# Nanobody side chains at the surface of a PRD domain

The target was a PRD domain-containing protein from Bacillales.

Target sequence: MDETLQERLEILEASHQISPEIRAHVTRFVEGFERTHAVVLGEANAGAFVTHFAIACARLQQGKPVEECPESIAELARRYPELREQASRMFDGIAENATEAEVGFLTMYLCLLLGKES

Starting nanobody, numbered sequentially along the chain: QLQLVESGGGLVQPGGSLRLSCEASGSIFILSAMAWYRQAPGKQRELVAWITSDGRIKYADSVKGRFTISRDNAKNTVYLQMNSLRPEDTAIYYCAATEIGRGSISFHWGKGTPVTVSS

Co-folded model of the target and the binder:
Amino acid sequence: MDETLQERLEILEASHQISPEIRAHVTRFVEGFERTHAVVLGEANAGAFVTHFAIACARLQQGKPVEECPESIAELARRYPELREQASRMFDGIAENATEAEVGFLTMYLCLLLGKES
Amino acid sequence: QLQLVESGGGLVQPGGSLRLSCEASGSIFILSAMAWYRQAPGKQRELVAWITSDGRIKYADSVKGRFTISRDNAKNTVYLQMNSLRPEDTAIYYCAATEIGRGSISFHWGKGTPVTVSS
Repeated sequence: MDETLQERLEILEASHQISPEIRAHVTRFVEGFERTHAVVLGEANAGAFVTHFAIACARLQQGKPVEECPESIAELARRYPELREQASRMFDGIAENATEAEVGFLTMYLCLLLGKES
Repeated sequence: QLQLVESGGGLVQPGGSLRLSCEASGSIFILSAMAWYRQAPGKQRELVAWITSDGRIKYADSVKGRFTISRDNAKNTVYLQMNSLRPEDTAIYYCAATEIGRGSISFHWGKGTPVTVSS
């Protein structure tokens, strides 16, 4: 994980948008993803993903999940059920009661990171 | 849509000063943080400083004591006062902002303003 991406998470924590636990959880996921796929994630390819994931964790902990997503995202989650299932497990240990919309957005980001087509 | 416009860059001699400004405009909800980054030729982009809307600040070690970040929340503007400039401060300086929107947070980058420190 490059320094700019780490600084993004630091800024989110400093501005009270995420907790230290959420920052650590997202960091562990990114580092695991990099090892699994032999890639380096940074601001350019993962900045939006890391931000969304961190804020989704915070939303769920506050009981305020996103309830709806665009139909194109819902269709993408149905098309790639293994990635949808992986996305749902990304909240394990940090948040509960994810909506289909929250899982759908994470599925879209996993598709982008892995080069899957819509 | 939020737009970030930097200004105040230019050519300056070692030991000189410049003041950068970055104004956020367009459809704005909440700017929770603003920052300055820089990128020298052939190097990775690096943090210079960030400031939160409630006034917390961090500086990179390389600029502490020489640079001062500040913001005017009423004008959605962040400033970087750069004093005692050195040739190694030569870079393109980028403004960045964290925007809290409807159910999401987004990061925005300006186009950059060049700063050259040369005799």

All structures and binding effects here are computed predictions that only experiments could confirm.

## The three binding loops

The first step put aspartate in place of both Lys58 and Phe107 of the binder, and predicted affinity fell sharply from that of the starting design, the initial reference. Lys58, in CDR2, had formed a salt bridge with target Glu10, while Phe107, in CDR3, had rested against target Arg8, Leu12 and Thr51. The variant had no reliable bound position. One aspartate probably turned attraction into repulsion, and the other brought charge to a largely nonpolar contact, but their effects could not be separated.

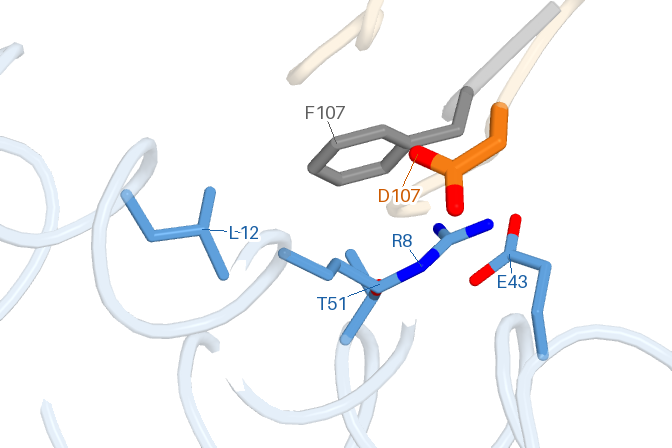
Aspartate in place of binder Phe107, overlaid on the reference pose near target Arg8, Leu12 and Thr51, with the old side chain gray, the new one orange and target residues blue. Dashes in these pictures mark polar contacts in a single prediction; a bond that most other predictions lack is treated as absent in the text.

In the binder's CDR1, glycine in place of Ser32 and leucine in place of Ala33 were predicted to destabilize the complex greatly. Ser32 had grazed target Ser15 and Gln17, and Ala33 had just reached target Ile11. The new contacts were uncertain. Leucine may have needed more room than was available, or glycine may have loosened the loop.

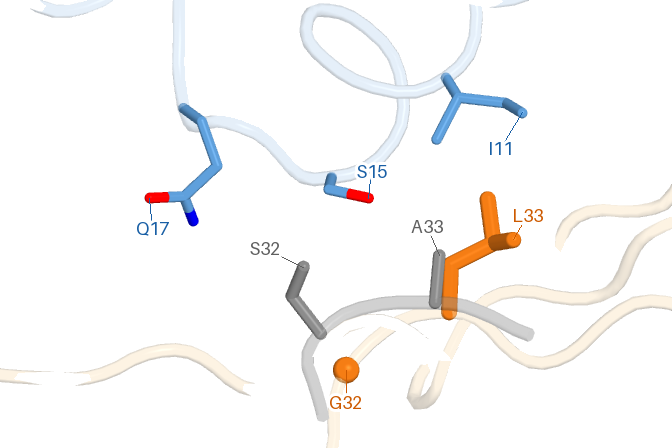
Glycine and leucine in place of binder Ser32 and Ala33, beside target Ile11, Ser15 and Gln17.

With leucine in place of binder Asp54 and glutamine in place of Ile100, predicted affinity decreased steeply. Asp54 in CDR2 had only brushed target His16, whereas Ile100 in CDR3 had leaned on target Gln17. The variant could not be placed with confidence, and these modest contacts did not explain so large a loss.

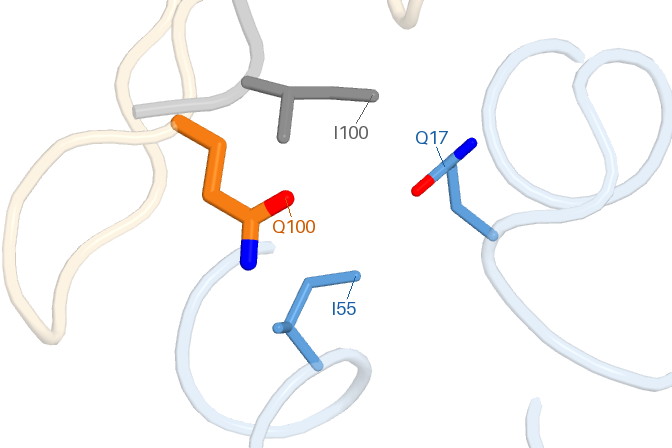
Glutamine in place of binder Ile100, overlaid on the reference pose near target Gln17 and Ile55.

Proline in place of binder Ser106 was expected to reduce affinity severely, so the starting design remained the reference. This CDR3 serine had made no lasting contact with the target, yet the variant had no dependable binding arrangement. Proline restricts backbone angles and lacks an amide hydrogen, so it may have distorted the stretch that presented the binder's Ile105 and Phe107.

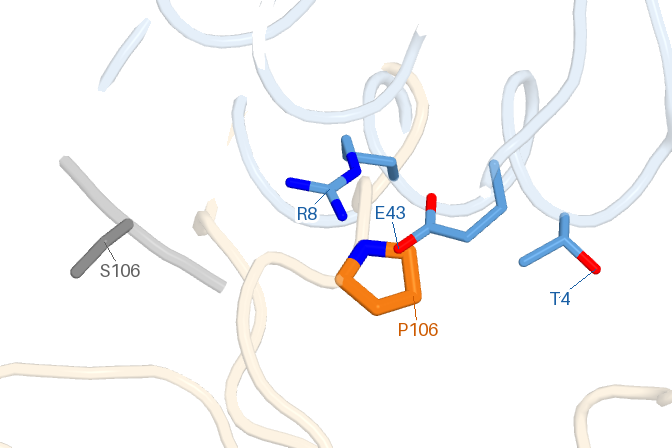
Proline in place of binder Ser106, overlaid on the reference pose with target Thr4, Arg8 and Glu43.

## Around target Ile11, Ala14 and Ser15

The next step put isoleucine in place of binder Trp50 and serine in place of Ile100, and predicted affinity rose. Trp50 in CDR2 had covered Glu10, Ile11 and Ala14 on a target helix. The smaller isoleucine met Ile11, Ala14 and Ser15, while Ser100 in CDR3 only skimmed target Gln17.

The whole binder also shifted. Its framework Tyr37 moved its hydrogen bond from target Glu7 to Glu10 and settled against target Ile11, and framework Gln44 gained a hydrogen bond to target Glu3. Binder Leu47 lost contact with target Glu7, as did binder Thr52 with target Ala14. Removing the bulky ring may have let the helix sit more comfortably, although neither replacement was tested alone. Both were carried forward in the new reference.

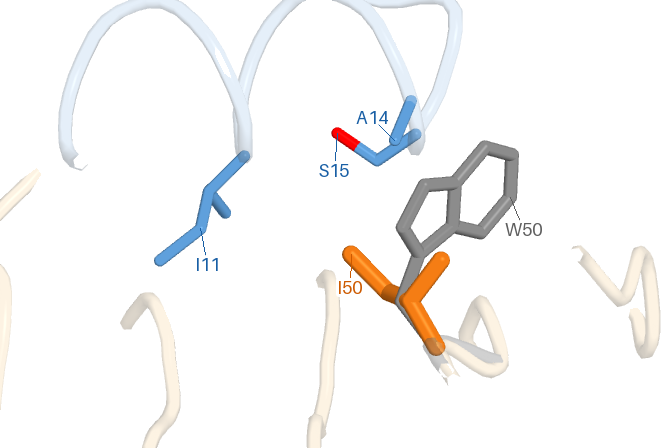
Isoleucine in place of binder Trp50 near target Ile11, Ala14 and Ser15, with the old binder overlaid on the new pose.

Aspartate in place of binder Ala33 caused a large fall in predicted affinity. The CDR1 alanine had lightly touched target Ser15, and no trustworthy pose emerged for the variant. A carboxylate is costly to withdraw from water, and this position may have been too enclosed for it. A residue with little contact can still be hard to replace.

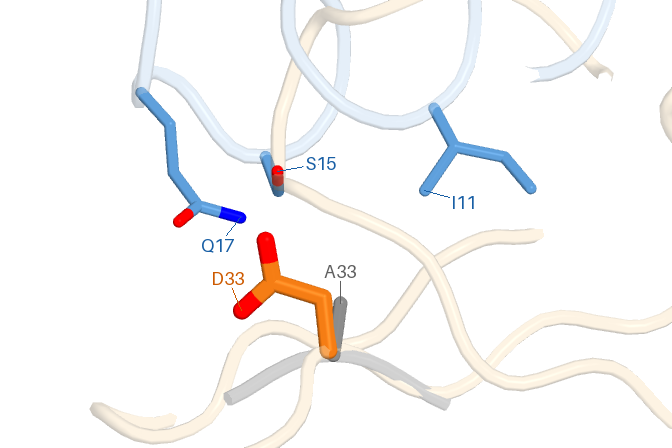
Aspartate in place of binder Ala33, overlaid on the reference pose near target Ile11, Ser15 and Gln17.

## Around target Leu12, Thr51 and Ile55

Valine in place of binder Arg56, together with leucine in place of Phe107, was predicted to destabilize the complex severely. Arg56 in CDR2 had lain against target His16, and Phe107 had spanned target Arg8, Ile11, Leu12 and Thr51. The variant's contacts could not be assigned reliably. Leucine, though hydrophobic, may have been a poor substitute for the broad ring, but shortening the arginine could also have mattered.

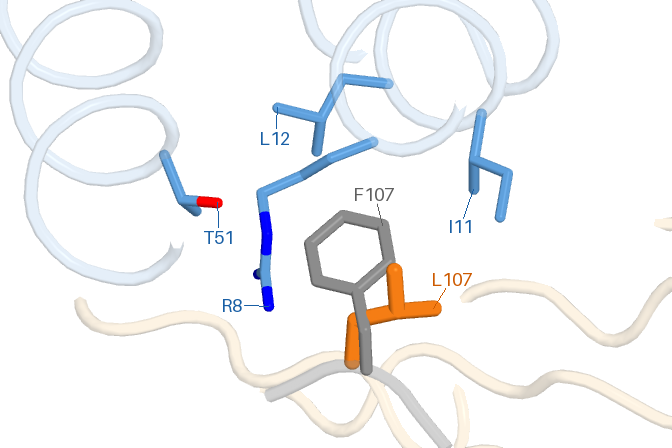
Leucine in place of binder Phe107, among target Arg8, Ile11, Leu12 and Thr51.

With leucine in place of binder Ile105 as the only replacement, predicted affinity fell sharply. The CDR3 isoleucine had fitted against target Thr51 and Ile55, whereas the leucine variant had no well-defined bound position. The two residues have the same atoms but branch at different carbons, which suggested that shape mattered here beyond hydrophobicity.

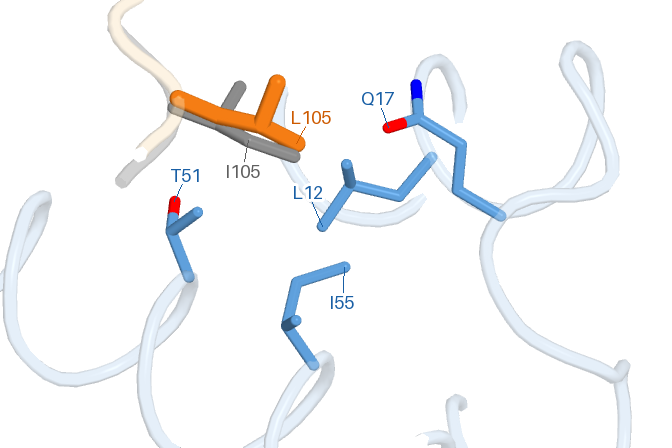
Leucine in place of binder Ile105, beside target Leu12, Gln17, Thr51 and Ile55.

Serine in place of binder Ile30 and valine in place of Ile105 were expected to enhance affinity. Position 30 in CDR1 had no persistent target contact before or after. Val105 kept the contacts with target Thr51 and Ile55, and elsewhere in CDR3, hydrogen bonds formed from Thr98 to target Gln17 and from the Gly103 backbone to target Arg59. Valine retains isoleucine's branch next to the backbone with less bulk, which may have helped the loop settle, though a contribution from Ser30 could not be excluded. This variant became the reference.

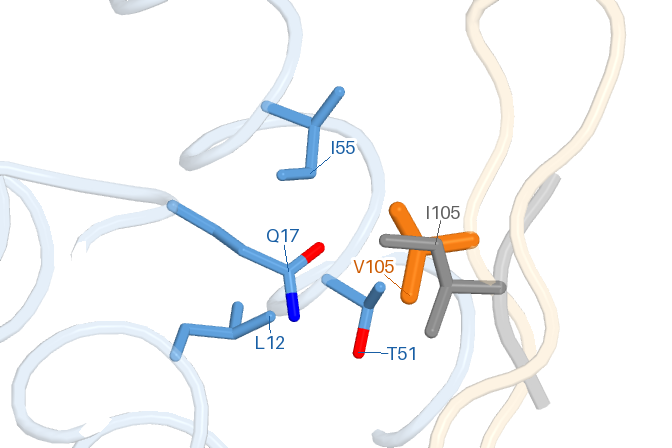
Valine in place of binder Ile105, beside target Leu12, Gln17, Thr51 and Ile55.

## CDR3 near target His52 and Arg59

Threonine in place of binder Gly103 increased predicted affinity. The backbone hydrogen bond to target Arg59 persisted, and the new side chain reached the target's Val66 and Phe105. Next door, binder Ser104 came to rest on target His52 and hydrogen-bonded to its backbone, while binder Val105 exchanged target Thr51 for Leu12. Threonine probably covered nonpolar surface that glycine could not, and may also have stiffened the loop. It was kept in the new reference.

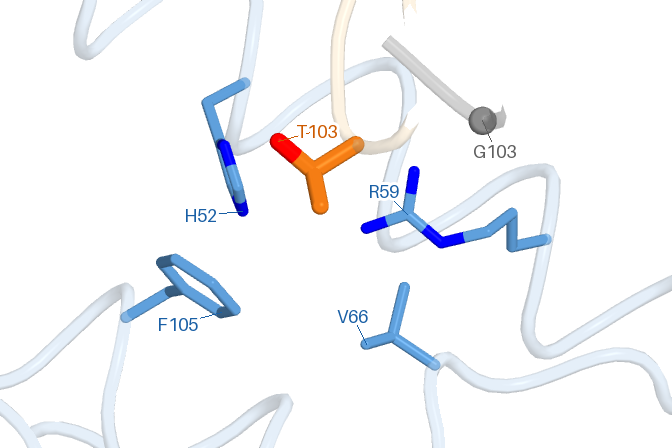
Threonine in place of binder Gly103, near target His52, Arg59, Val66 and Phe105.

A step combining tryptophan in place of binder Thr98 with serine in place of Thr103 was expected to reduce affinity greatly. Thr98 had hydrogen-bonded to target Gln17, and Thr103 had engaged target Arg59, Val66 and Phe105. No convincing pose was found afterward. Tryptophan may have crowded a small polar site, and serine lacked the methyl group that likely suited the nonpolar patch. Either could have contributed.

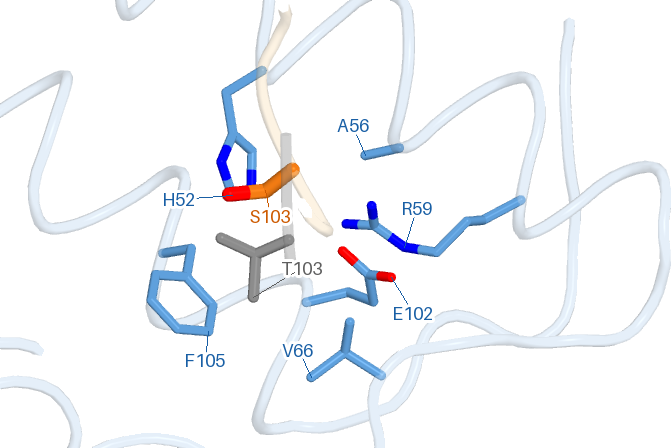
Serine in place of binder Thr103, overlaid on the reference pose near target His52, Arg59, Val66 and Phe105.

## CDR2 against the target helix

Asparagine in place of binder Ile50 and arginine in place of Ala96 brought a steep decrease in predicted affinity. Ile50 had contacted target Ile11, Ala14 and Ser15, and Ala96, at the base of CDR3, had just reached the same Ile11. The variant's placement was uncertain. A polar amide and a long charged side chain both seemed ill suited to this mostly hydrophobic face.

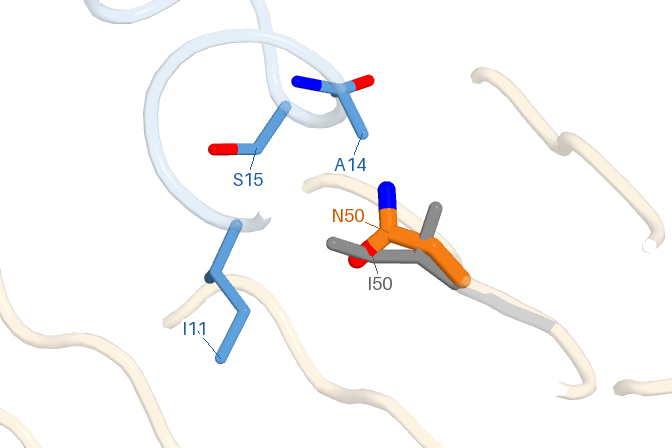
Asparagine in place of binder Ile50, overlaid on the reference pose near target Ile11, Ala14 and Ser15.

Valine in place of binder Ile50 left predicted affinity essentially unchanged. The shorter side chain retained target Ala14 and Ser15 but no longer reached Ile11. Binder Lys58 gained contact with target Ala14, while binder Gln44 lost its hydrogen bond to target Glu3. These changes apparently balanced, and the reference kept isoleucine.

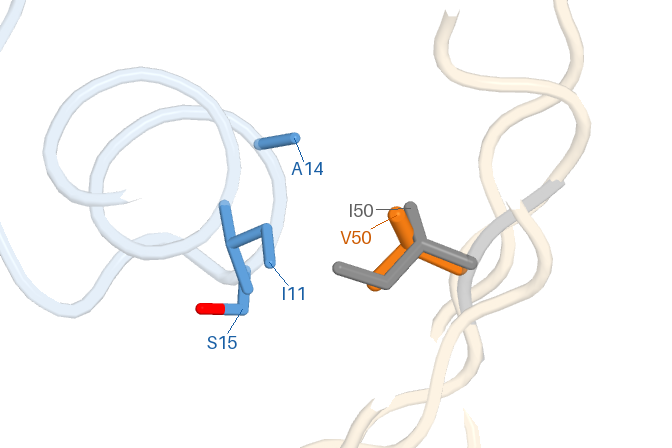
Valine in place of binder Ile50, facing target Ile11, Ala14 and Ser15.

Methionine in place of binder Ile50, paired with asparagine in place of Ser104, was predicted to destabilize the complex greatly. Met50 held on to target Ala14 alone, and Asn104 only brushed target His52, without serine's hydrogen bond to its backbone. Binder Arg56 gained a hydrogen bond to target His16, but the binder's Thr98, Thr103 and Trp109 lost their respective contacts with target Gln17, Phe105 and Ile11. The longer side chains may have disturbed the fit across the interface, in unknown proportions.

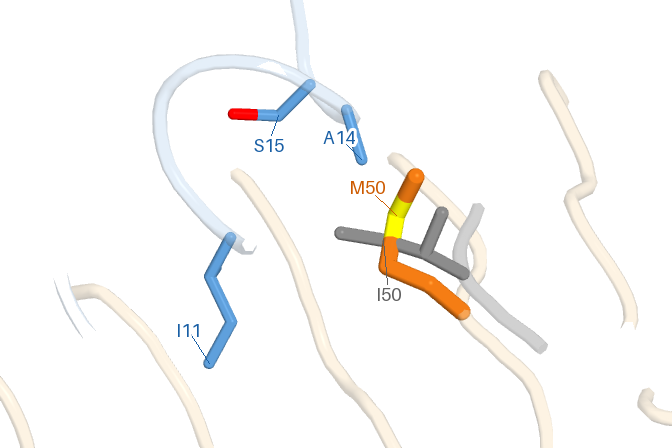
Methionine in place of binder Ile50, facing target Ile11, Ala14 and Ser15.

## Target Gln17 and the neighboring hydrophobic patch

With aspartate in place of binder Ser32 and leucine in place of Val105, predicted affinity fell far below that of the reference. Ser32 in CDR1 had hydrogen-bonded to target Gln17, which aspartate hardly touched. Leu105 kept target Leu12 but traded Ile55 for Thr51. Binder Thr98 also lost its bond to target Gln17, and binder Ile50 and Trp109 parted from target Ser15 and Ile11, respectively. Both the lost hydrogen bonds and leucine's shape were plausible causes.

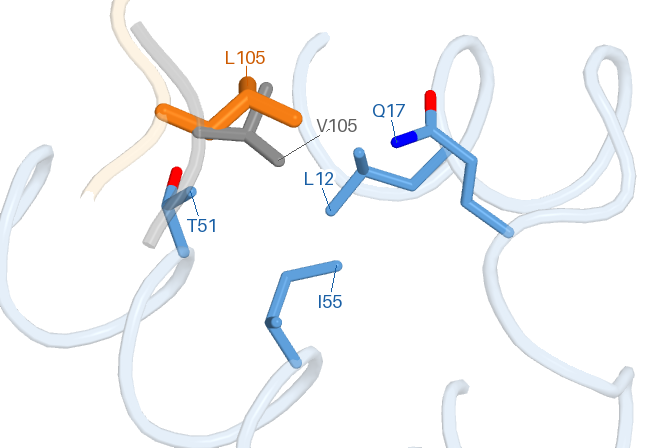
Leucine in place of binder Val105, near target Leu12, Gln17, Thr51 and Ile55.

Isoleucine in place of binder Val105 and histidine in place of Phe107 were expected to reduce affinity sharply. Val105 had sat against target Leu12 and Ile55, and Phe107 against target Arg8, Ile11, Leu12 and Thr51. The new arrangement could not be predicted reliably. Because earlier references had accommodated isoleucine, the more polar histidine ring was the likelier cause, though it was not tested alone.

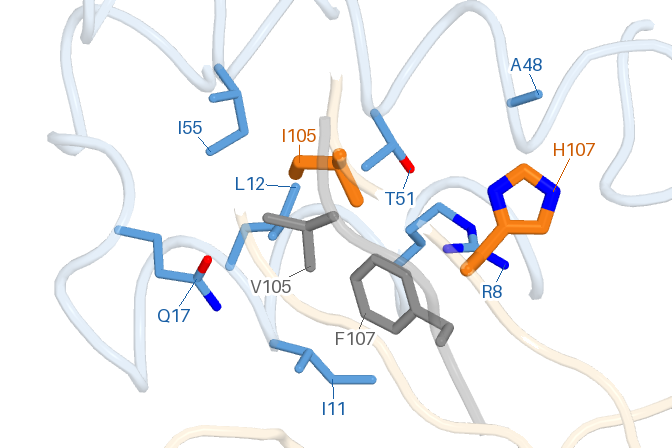
Isoleucine and histidine in place of binder Val105 and Phe107, near target Arg8, Ile11, Leu12, Thr51 and Ile55.

## The interface as a whole

The best design was the reference that combined serine in place of Ile30 and Ile100, isoleucine in place of Trp50, threonine in place of Gly103 and valine in place of Ile105. Its predicted affinity was far above that of the start, and its interface was modeled with confidence.

Final nanobody: QLQLVESGGGLVQPGGSLRLSCEASGSIFSLSAMAWYRQAPGKQRELVAIITSDGRIKYADSVKGRFTISRDNAKNTVYLQMNSLRPEDTAIYYCAATESGRTSVSFHWGKGTPVTVSS

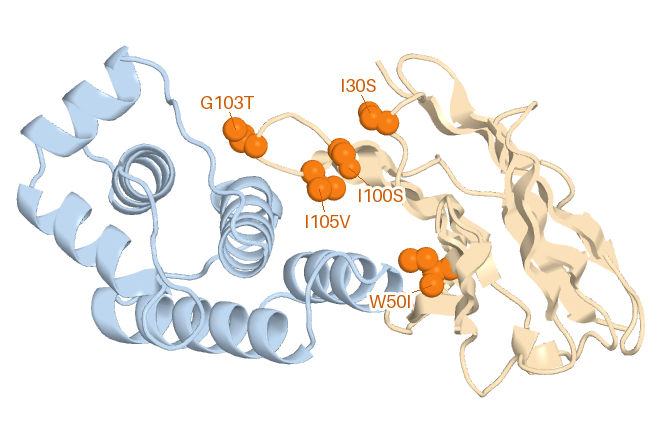
The whole final complex, with the target pale blue, the binder pale orange and side chains that differ from the start as orange spheres.

The predictions favored closely fitted nonpolar side chains against the target's helices. On the binder, these were isoleucine or valine at position 50 by target Ala14 and Ser15, valine at 105 against target Leu12 and Ile55, and phenylalanine at 107 across target Arg8, Ile11, Leu12 and Thr51. Threonine at 103, reaching target Val66 and Phe105, gave the only predicted gain traced to a single replacement.

Polar contacts surrounded this core. Small hydroxyl residues at binder positions 32 and 98 bonded to target Gln17, and another at 104 to the backbone of target His52. The binder's framework Tyr37, Gln44 and Arg45 paired with target Glu10, Glu3 and Glu7, respectively.

The clearest things to avoid in the binder, by these predictions, were aspartate at 33, leucine at 105 and proline at 106. Paired replacements also argued, less directly, against giving up Phe107, placing polar or long flexible side chains at 50, and adding bulk at 33, 96, 98 or 104.